Researcher: The target is a DUF4313 domain-containing protein from the Terrabacteria group: MKESIGNFKGDNLYLTVASYQNNKRIYVGVDTEEESYADLTINLTDLMIPDEDYIFVNGDMTRDLRNFLEEKGIISESIETYQYNMGKYDMVQVDFDLLKQYDPDGFKDFKETKSKDMEI

The starting design is a 77-residue minibinder: MSNIEEVKLDDGRESPMEFLVQKFSDIYIKIENGESSLEELGVTEEEFRLLKKMYRLYNNGVIMKSILRELARRFMQ

The two are predicted to dock like this:
């Protein structure tokens, strides 16, 4: 059973950590006990990231939820904003130690997926 | 010369992901139409929640190996 990141507007929230299939970038989702609540990440494959712990914030993220995640330390404040297609997307850094804490199995799967992309 | 380890397994059989996506869709339609309950379909609330999560990740182009393995064990006898 995963540890909750806290209560947000009456719902206990949980993180889901996984990998995008096409480029193995990290996926982070926010869930309640019953269903998916929001996707934190969005996979803007044409835009580069400095390192594996940088993500683009999904446009569906509300300001309140984003503030909540920042207060918990799960994401940083915006590092840079990119214009892409018809939208603007902030790049932030996620805290891998907290991702491992809140979804240890998902984070392990992400790291294993990344390791398979590296050859000796 | 070619990387055989990266050969896609497309021998005409559904992948575990494709099978589970179809399984979820069939269950969801019956529930949504009021034709069945989860109990009548032999699906626990936890199993249905995992199927929904798998389906959402699939639609986002996301893989989560542990959840897929668990679902395959439960539904792909």
């Amino acid at each position: 059973m995963k540890e909750s990141i806290g209560n947000f507007k009456g719902d206990n929230l949980y993180l889901t950590v996984a990998s995008y299939q096409n480029n193995k970038r990290i996926y982070v989702g926010v869930d309640t006990e019953e269903e998916s609540y929001a996707d934190l990440t969005i996979n803007l494959t044409d835009l580069m990231i400095p390192d594996e712990d940088y993500i683009f914030v999904n446009g569906d993220m509300t300001r309140d939820l984003r503030n909540f995640l920042e207060e918990k330390g799960i994401i940083s404040e915006s590092i840079e904003t990119y214009q892409y297609n018809m939208g603007k997307y902030d790049m932030v850094q996620v805290d891998f130690d907290l991702l491992k804490q809140y979804d240890p199995d998902g984070f392990k799967d992400f790291k294993e997926t990344k390791s398979k992309d590296m050859e000796i | 010369m070619s990387n055989i380890e990266e050969v896609k397994l497309d021998d005409g059989r559904e992948s575990p992901m494709e099978f589970l996506v179809q399984k979820f869709s069939d269950i969801y339609i019956k529930i949504e139409n009021g034709e069945s309950s989860l109990e009548e379909l032999g699906v626990t609330e936890e199993e249905f929640r995992l199927l929904k999560k798998m389906y959402r990740l699939y639609n986002n182009g996301v893989i989560m190996k542990s959840i897929l393995r668990e679902l395959a064990r439960r539904f792909m006898q």

Where do they meet?

Modeller: The site spans target strands bearing Thr16, Tyr20, Tyr27, Asp31 and Asp39, an acidic loop from Glu33 to Glu35, and the helical residues Asp105, Asp109 and Thr113. All structures and outcomes here are computed predictions, with no assay behind them.

Researcher: What happens with asparagine in place of Arg49 and phenylalanine in place of Leu57 on the binder?

Modeller: Predicted affinity decreases. Leu57 rests against target Tyr27 and Arg49 grazes the acidic loop, but the variant cannot be placed reliably, so neither edit can be singled out.

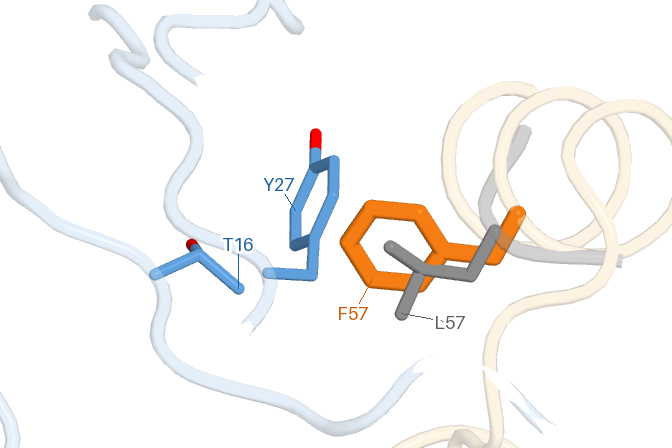
Phenylalanine (orange) in place of Leu57 (gray), with target Thr16 and Tyr27 (blue). In every panel, a dashed line is a polar contact in that particular model; only those that persist from model to model count as bonds in the text.

Researcher: And lysine in place of Ser2?

Modeller: It is predicted to be neutral. Neither side chain engages the target from this spot in helix 1.

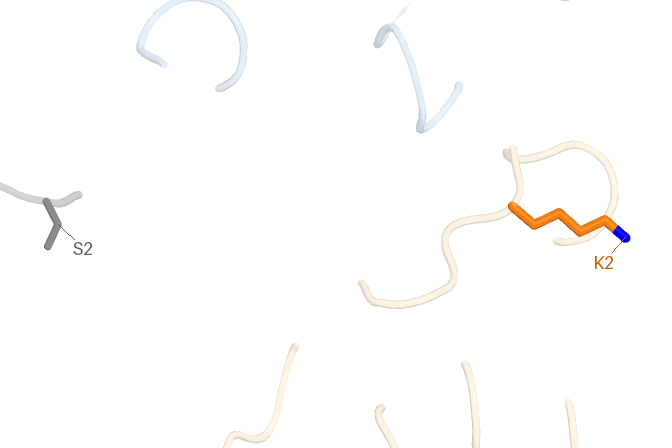
Lysine in place of Ser2.

Researcher: Glutamine in place of Leu57, with tryptophan in place of Arg69?

Modeller: The pair underperforms in silico. No dependable arrangement emerges; losing leucine's packing against target Tyr27, arginine's salt bridge to target Asp109, or both could be responsible.

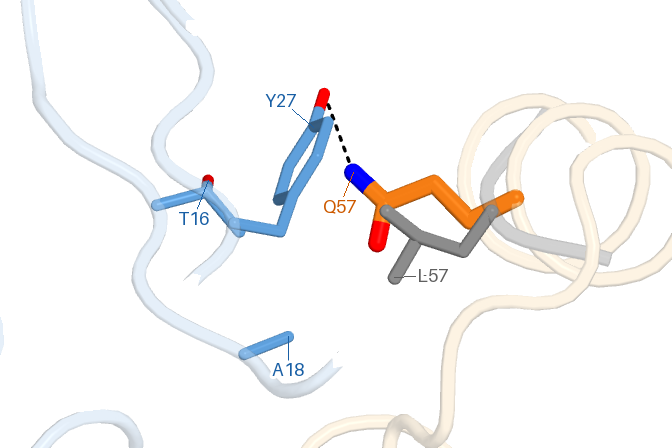
Glutamine in place of Leu57, with target Thr16, Ala18 and Tyr27.

Researcher: What about lysines in place of Glu45 and Glu46, plus phenylalanine in place of Arg49?

Modeller: These helix 3 edits are predicted to boost binding, and the variant becomes the incumbent. The glutamates have no lasting contacts, whereas Lys45 lies against target Glu34 and Lys46 brushes Glu33. Where arginine only skims the loop, Phe49 covers target Asp31 and Glu33 through Glu35. Better charge matching and broader packing may both contribute.

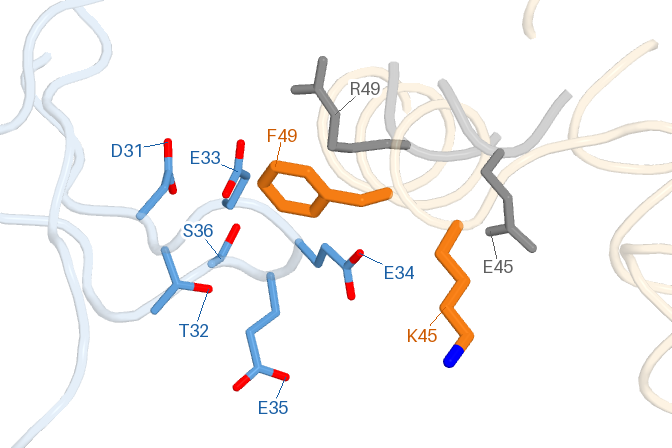
Phenylalanine in place of Arg49 and lysine in place of Glu45, with target Asp31 through Ser36.

Researcher: Asparagine in place of Ser2, valine in place of Leu57 and histidine in place of Ser66?

Modeller: Predicted affinity holds about level, so the incumbent stays. His66 keeps serine's backbone hydrogen bond to target Asp109, also bonds to it otherwise, and leans on Asp105. However, the shorter Val57 scarcely reaches target Tyr27, and binder Lys53 loses its hydrogen bond to target Thr16. Gains and losses may cancel, while position 2 remains uninvolved.

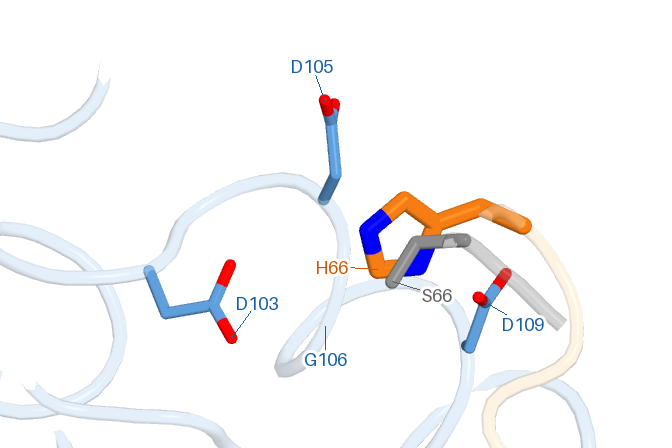
Histidine in place of Ser66, with target Asp105 and Asp109.

Researcher: Glutamine in place of Asp11 and phenylalanine in place of Met76?

Modeller: This variant comes out ahead in the prediction and is the new incumbent. Neither position, in a loop and helix 4 respectively, steadily touches the target before or after, so contacts do not explain the gain.

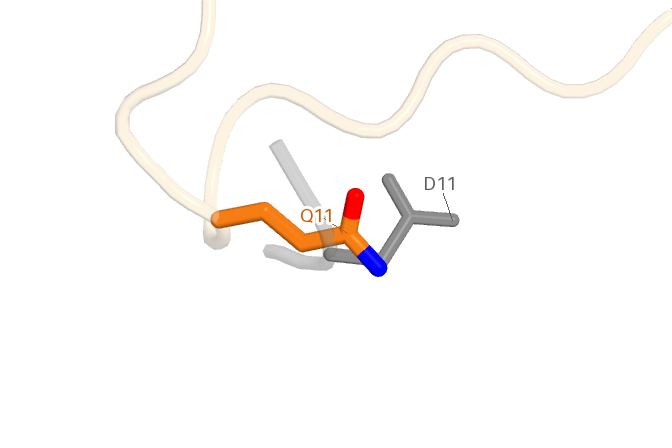
Glutamine in place of Asp11.

Researcher: How do proline in place of Leu57 and leucine in place of Lys65 fare?

Modeller: They are predicted to diminish binding sharply, leaving no trustworthy complex. Proline probably disrupts helix 3 where Leu57 meets target Tyr27. Lys65 lies against target Asp109 and hydrogen-bonds to Thr113, a bond leucine's side chain cannot make.

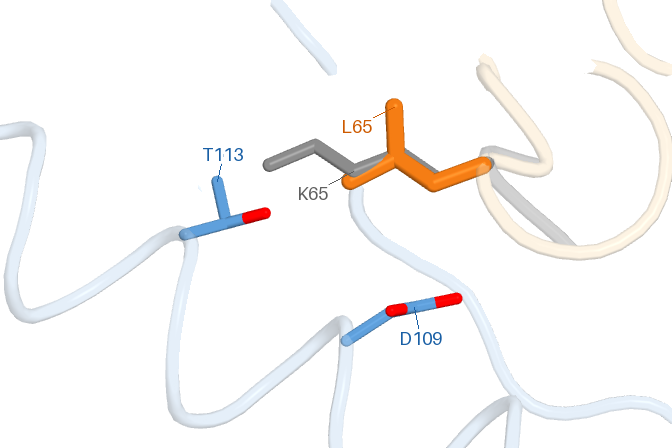
Leucine in place of Lys65, with target Asp109 and Thr113.

Researcher: Leucine in place of Arg69?

Modeller: That is predicted to be deleterious. The salt bridge from helix 4 to target Asp109 disappears, and leucine finds no partner. Binder Lys52 gains a bridge to target Glu35, apparently too little to compensate.

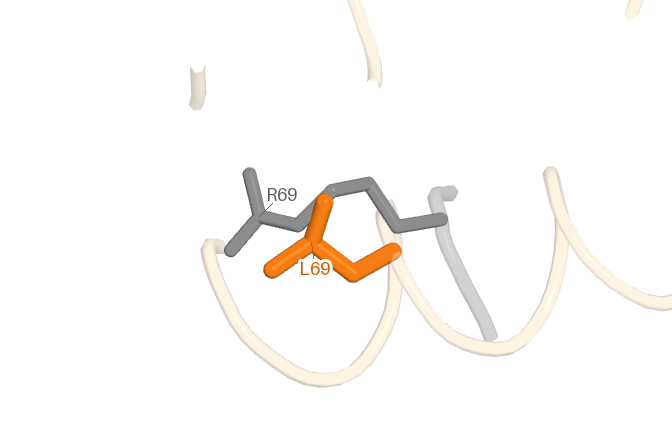
Leucine in place of Arg69.

Researcher: Methionine in place of Leu38?

Modeller: Predicted affinity increases, and the edit joins the incumbent. This loop position has no stable target contact with either residue, leaving the cause unclear.

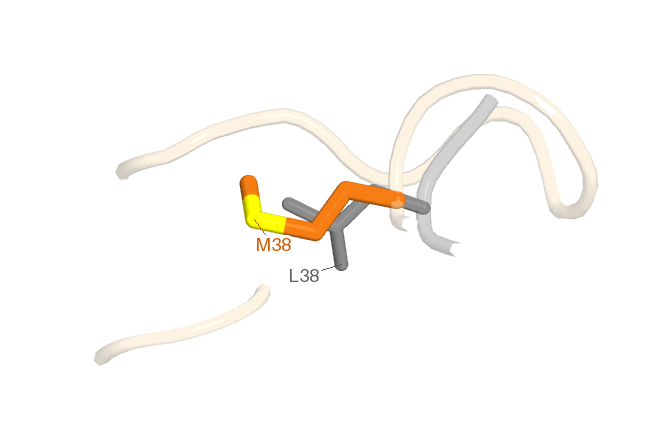
Methionine in place of Leu38.

Researcher: What of glutamate in place of Asn3 and leucine in place of Ile63?

Modeller: The variant outperforms the incumbent in silico and replaces it. In the binder's loop, Leu63 retains the backbone hydrogen bond to target Ser19 and the packing against Gln21, but stops packing against Ser19. Neighbouring Met64 settles against target Thr16 and Ala18, as in the starting design. The loop may sit better, though Glu3 could contribute despite making no contact.

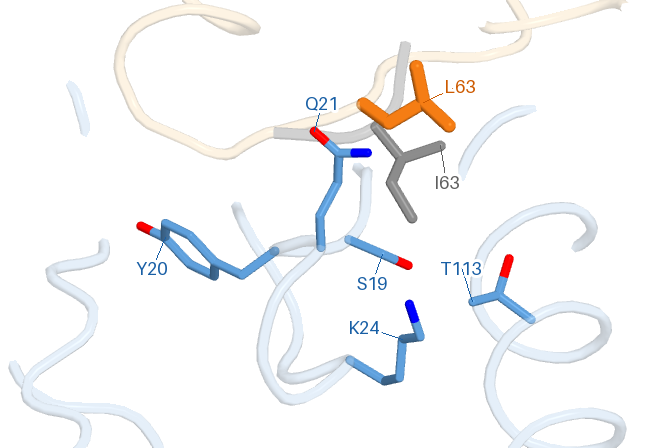
Leucine in place of Ile63, with target Ser19, Tyr20 and Gln21.

Researcher: Asparagine in place of Ser66?

Modeller: It comes out behind in the prediction. Both residues make the backbone hydrogen bond from helix 4 to target Asp109, so the contacts offer no explanation.

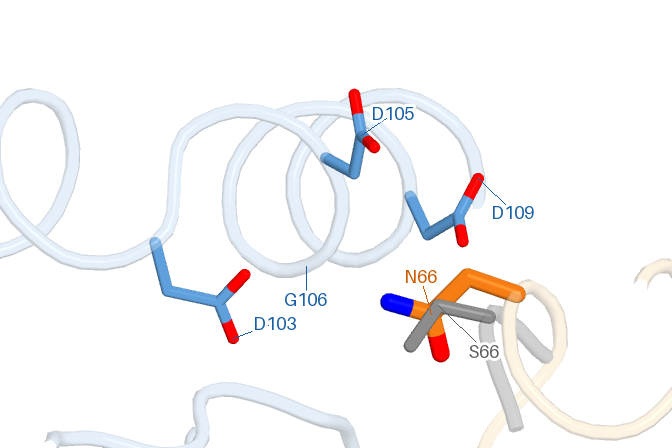
Asparagine in place of Ser66, with target Asp105 and Asp109.

Researcher: Glutamate in place of Asp10, glutamine in place of Met17 and phenylalanine in place of Lys65?

Modeller: Together they are predicted to diminish binding. Phe65 rests on target Asp109 but gives up the hydrogen bond to Thr113. That is a plausible cause, as binder positions 10 and 17 hold no contacts either way.

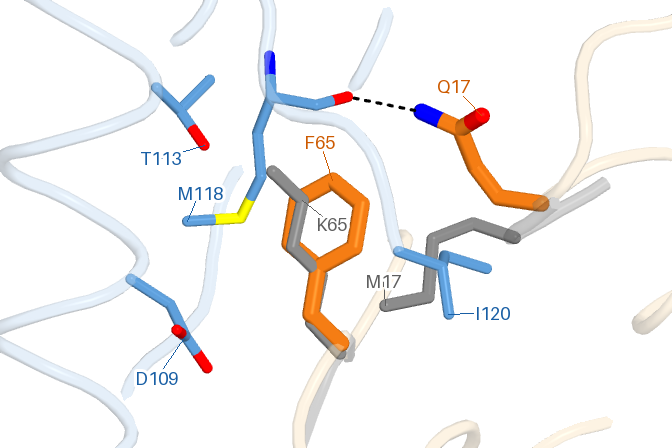
Phenylalanine in place of Lys65 and glutamine in place of Met17, with target Asp109, Thr113, Met118 and Ile120.

Researcher: Glutamate in place of Ile4, serine in place of Arg13 and asparagine in place of Gln77?

Modeller: The set is predicted to be neutral and is not kept. None of these residues, old or new, consistently meets the target.

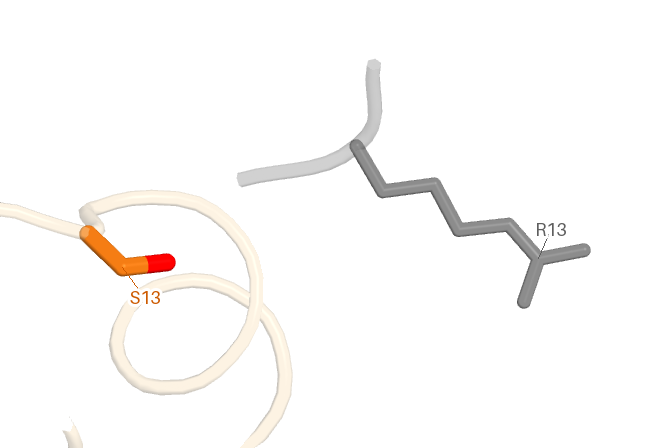
Serine in place of Arg13.

Researcher: How about alanine in place of Pro16, tyrosine in place of Phe48 and phenylalanine in place of Lys65?

Modeller: Predicted affinity decreases. Binder positions 16 and 48 stay off the interface, while Phe65 again trades the bond to target Thr113 for packing against Asp109. The repetition implicates this edit without isolating it.

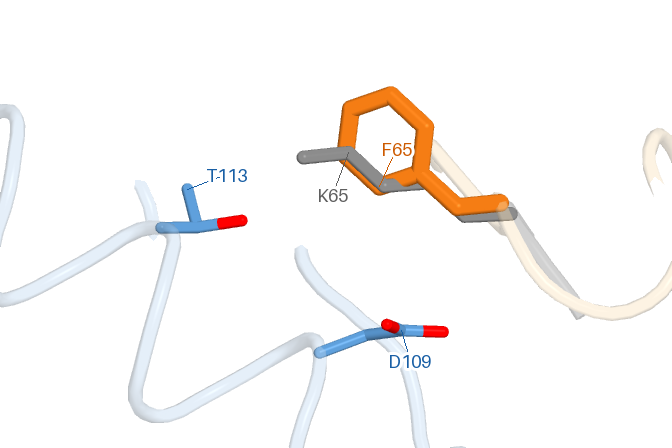
Phenylalanine in place of Lys65, with target Asp109 and Thr113.

Researcher: Leucine in place of Glu3 and asparagine in place of Lys65?

Modeller: This variant comes out far behind in the prediction. Position 3 still lacks contacts. Asn65 loses the bond to target Thr113 and only grazes Asp109, suggesting that polarity cannot replace lysine's reach or charge. Binder Met64 also loses its packing against target Thr16 and Ala18, and Lys53 no longer sits near the like charge of target Lys2.

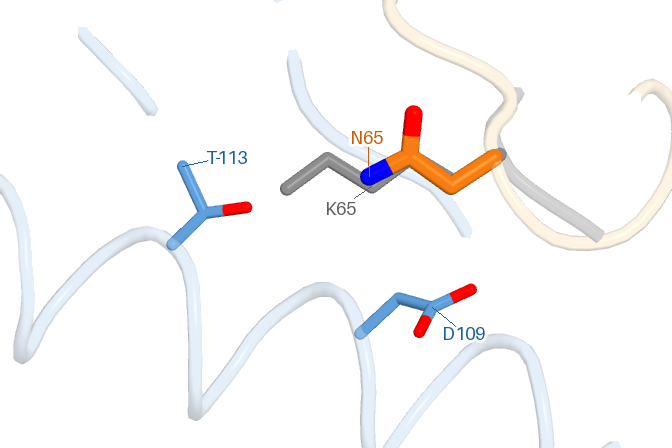
Asparagine in place of Lys65, with target Asp109 and Thr113.

Researcher: Asparagine in place of Arg56, isoleucine in place of Asn60 and leucine in place of Val62?

Modeller: They are predicted to be strongly deleterious. In the incumbent, Arg56 bonds to target Ser36 and pairs with Asp39, Asn60 brushes target Tyr20, and Val62 nestles against Tyr20 and Tyr27. The variant has no reliable placement, so lost charge pairing and crowding at the tyrosines are only possibilities.

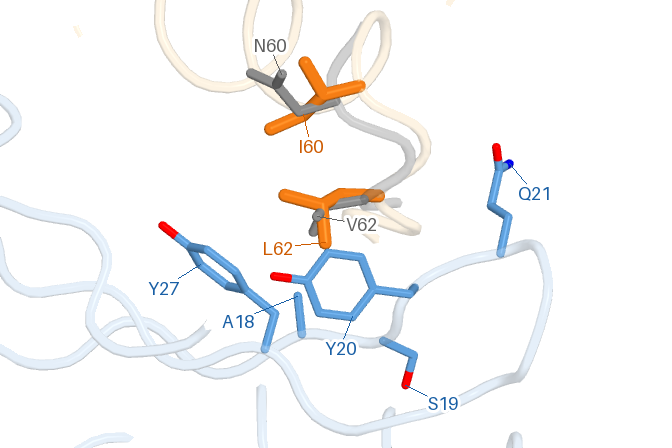
Leucine in place of Val62 and isoleucine in place of Asn60, with target Tyr20, Gln21 and Tyr27.

Researcher: Alanine in place of Glu5?

Modeller: Predicted affinity is essentially unchanged, and the incumbent stands. This helix 1 position has no regular target partner in either form.

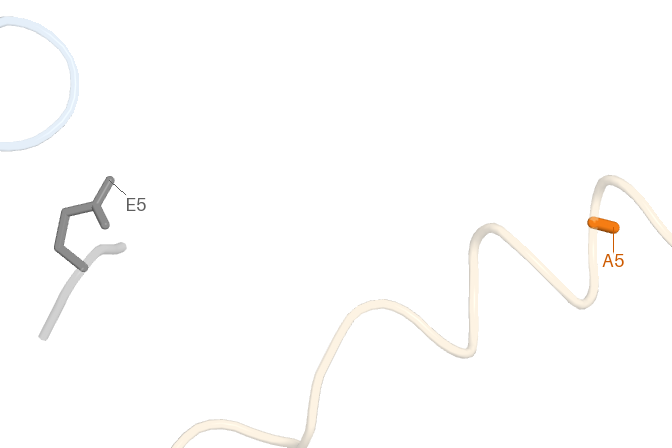
Alanine in place of Glu5.

Researcher: Aspartate in place of Glu18 and proline in place of Lys53?

Modeller: The pair underperforms badly in silico, with no credible docking. Glu18 merely skims target Gln21, whereas Lys53 bonds to target Thr16 and forms a salt bridge with Asp31. Proline removes that chemistry and may bend helix 3, making it the likelier cause.

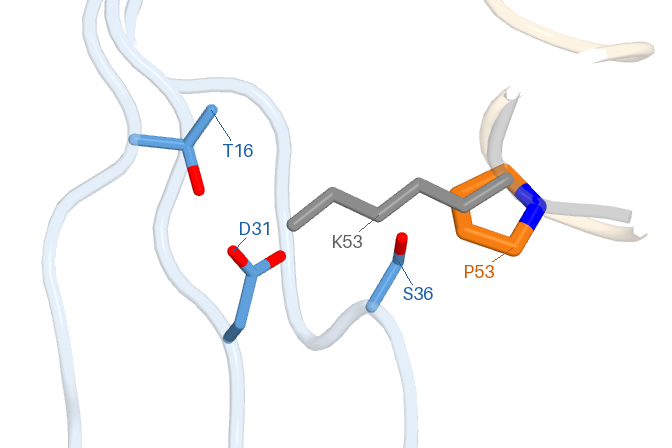
Proline in place of Lys53, with target Thr16, Asp31 and Ser36.

Researcher: Leucine in place of Lys53 and glutamine in place of Asn60?

Modeller: Predicted affinity decreases steeply. Leu53 makes only glancing contact with target Thr16, Asp31 and Ser36. Gln60 gains a hydrogen bond to target Asp39, and Phe49 regains packing against target Asp31 and Glu33, but losing lysine's salt bridge and hydrogen bond seems to outweigh these.

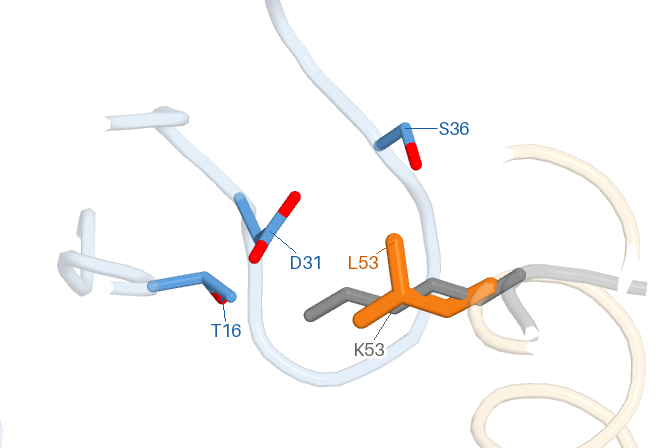
Leucine in place of Lys53, with target Thr16, Asp31 and Ser36.

Researcher: Which design is best overall?

Modeller: The incumbent carrying Glu3, Gln11, Met38, Lys45, Lys46, Phe49, Leu63 and Phe76 comes out far ahead of the start in the prediction, with a confidently modelled interface: MSEIEEVKLDQGRESPMEFLVQKFSDIYIKIENGESSMEELGVTKKEFFLLKKMYRLYNNGVLMKSILRELARRFFQ

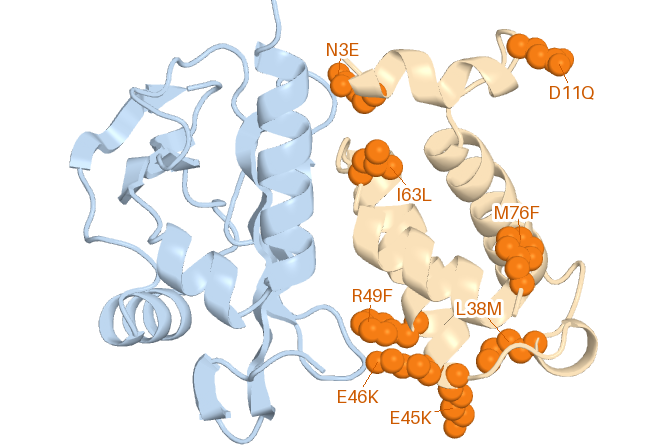
The final complex, with the target pale blue, the binder pale orange and side chains that differ from the start as orange spheres.

Researcher: What does this target want from a binder?

Modeller: The predictions favor long, positive side chains facing its acidic and polar groups: binder Lys53 at target Asp31 and Thr16, Arg56 at Asp39 and Ser36, Lys65 at Thr113, and Arg69 at Asp109. Of these, only Arg69 is supported by an isolated edit. Lys45, Lys46 and aromatic Phe49 are favored as a group beside the acidic loop.

They also favor nonpolar packing, with binder Leu57 and Val62 on target Tyr27 and Met64 on Thr16 and Ala18. Backbone hydrogen bonds tie binder Gly61, Leu63 and Ser66 to target Gln21, Ser19 and Asp109 respectively. The predictions argue against proline in helix 3, uncharged replacements at binder positions 53, 56, 65 and 69, asparagine at 66 and, less certainly, aromatic or polar side chains at 57.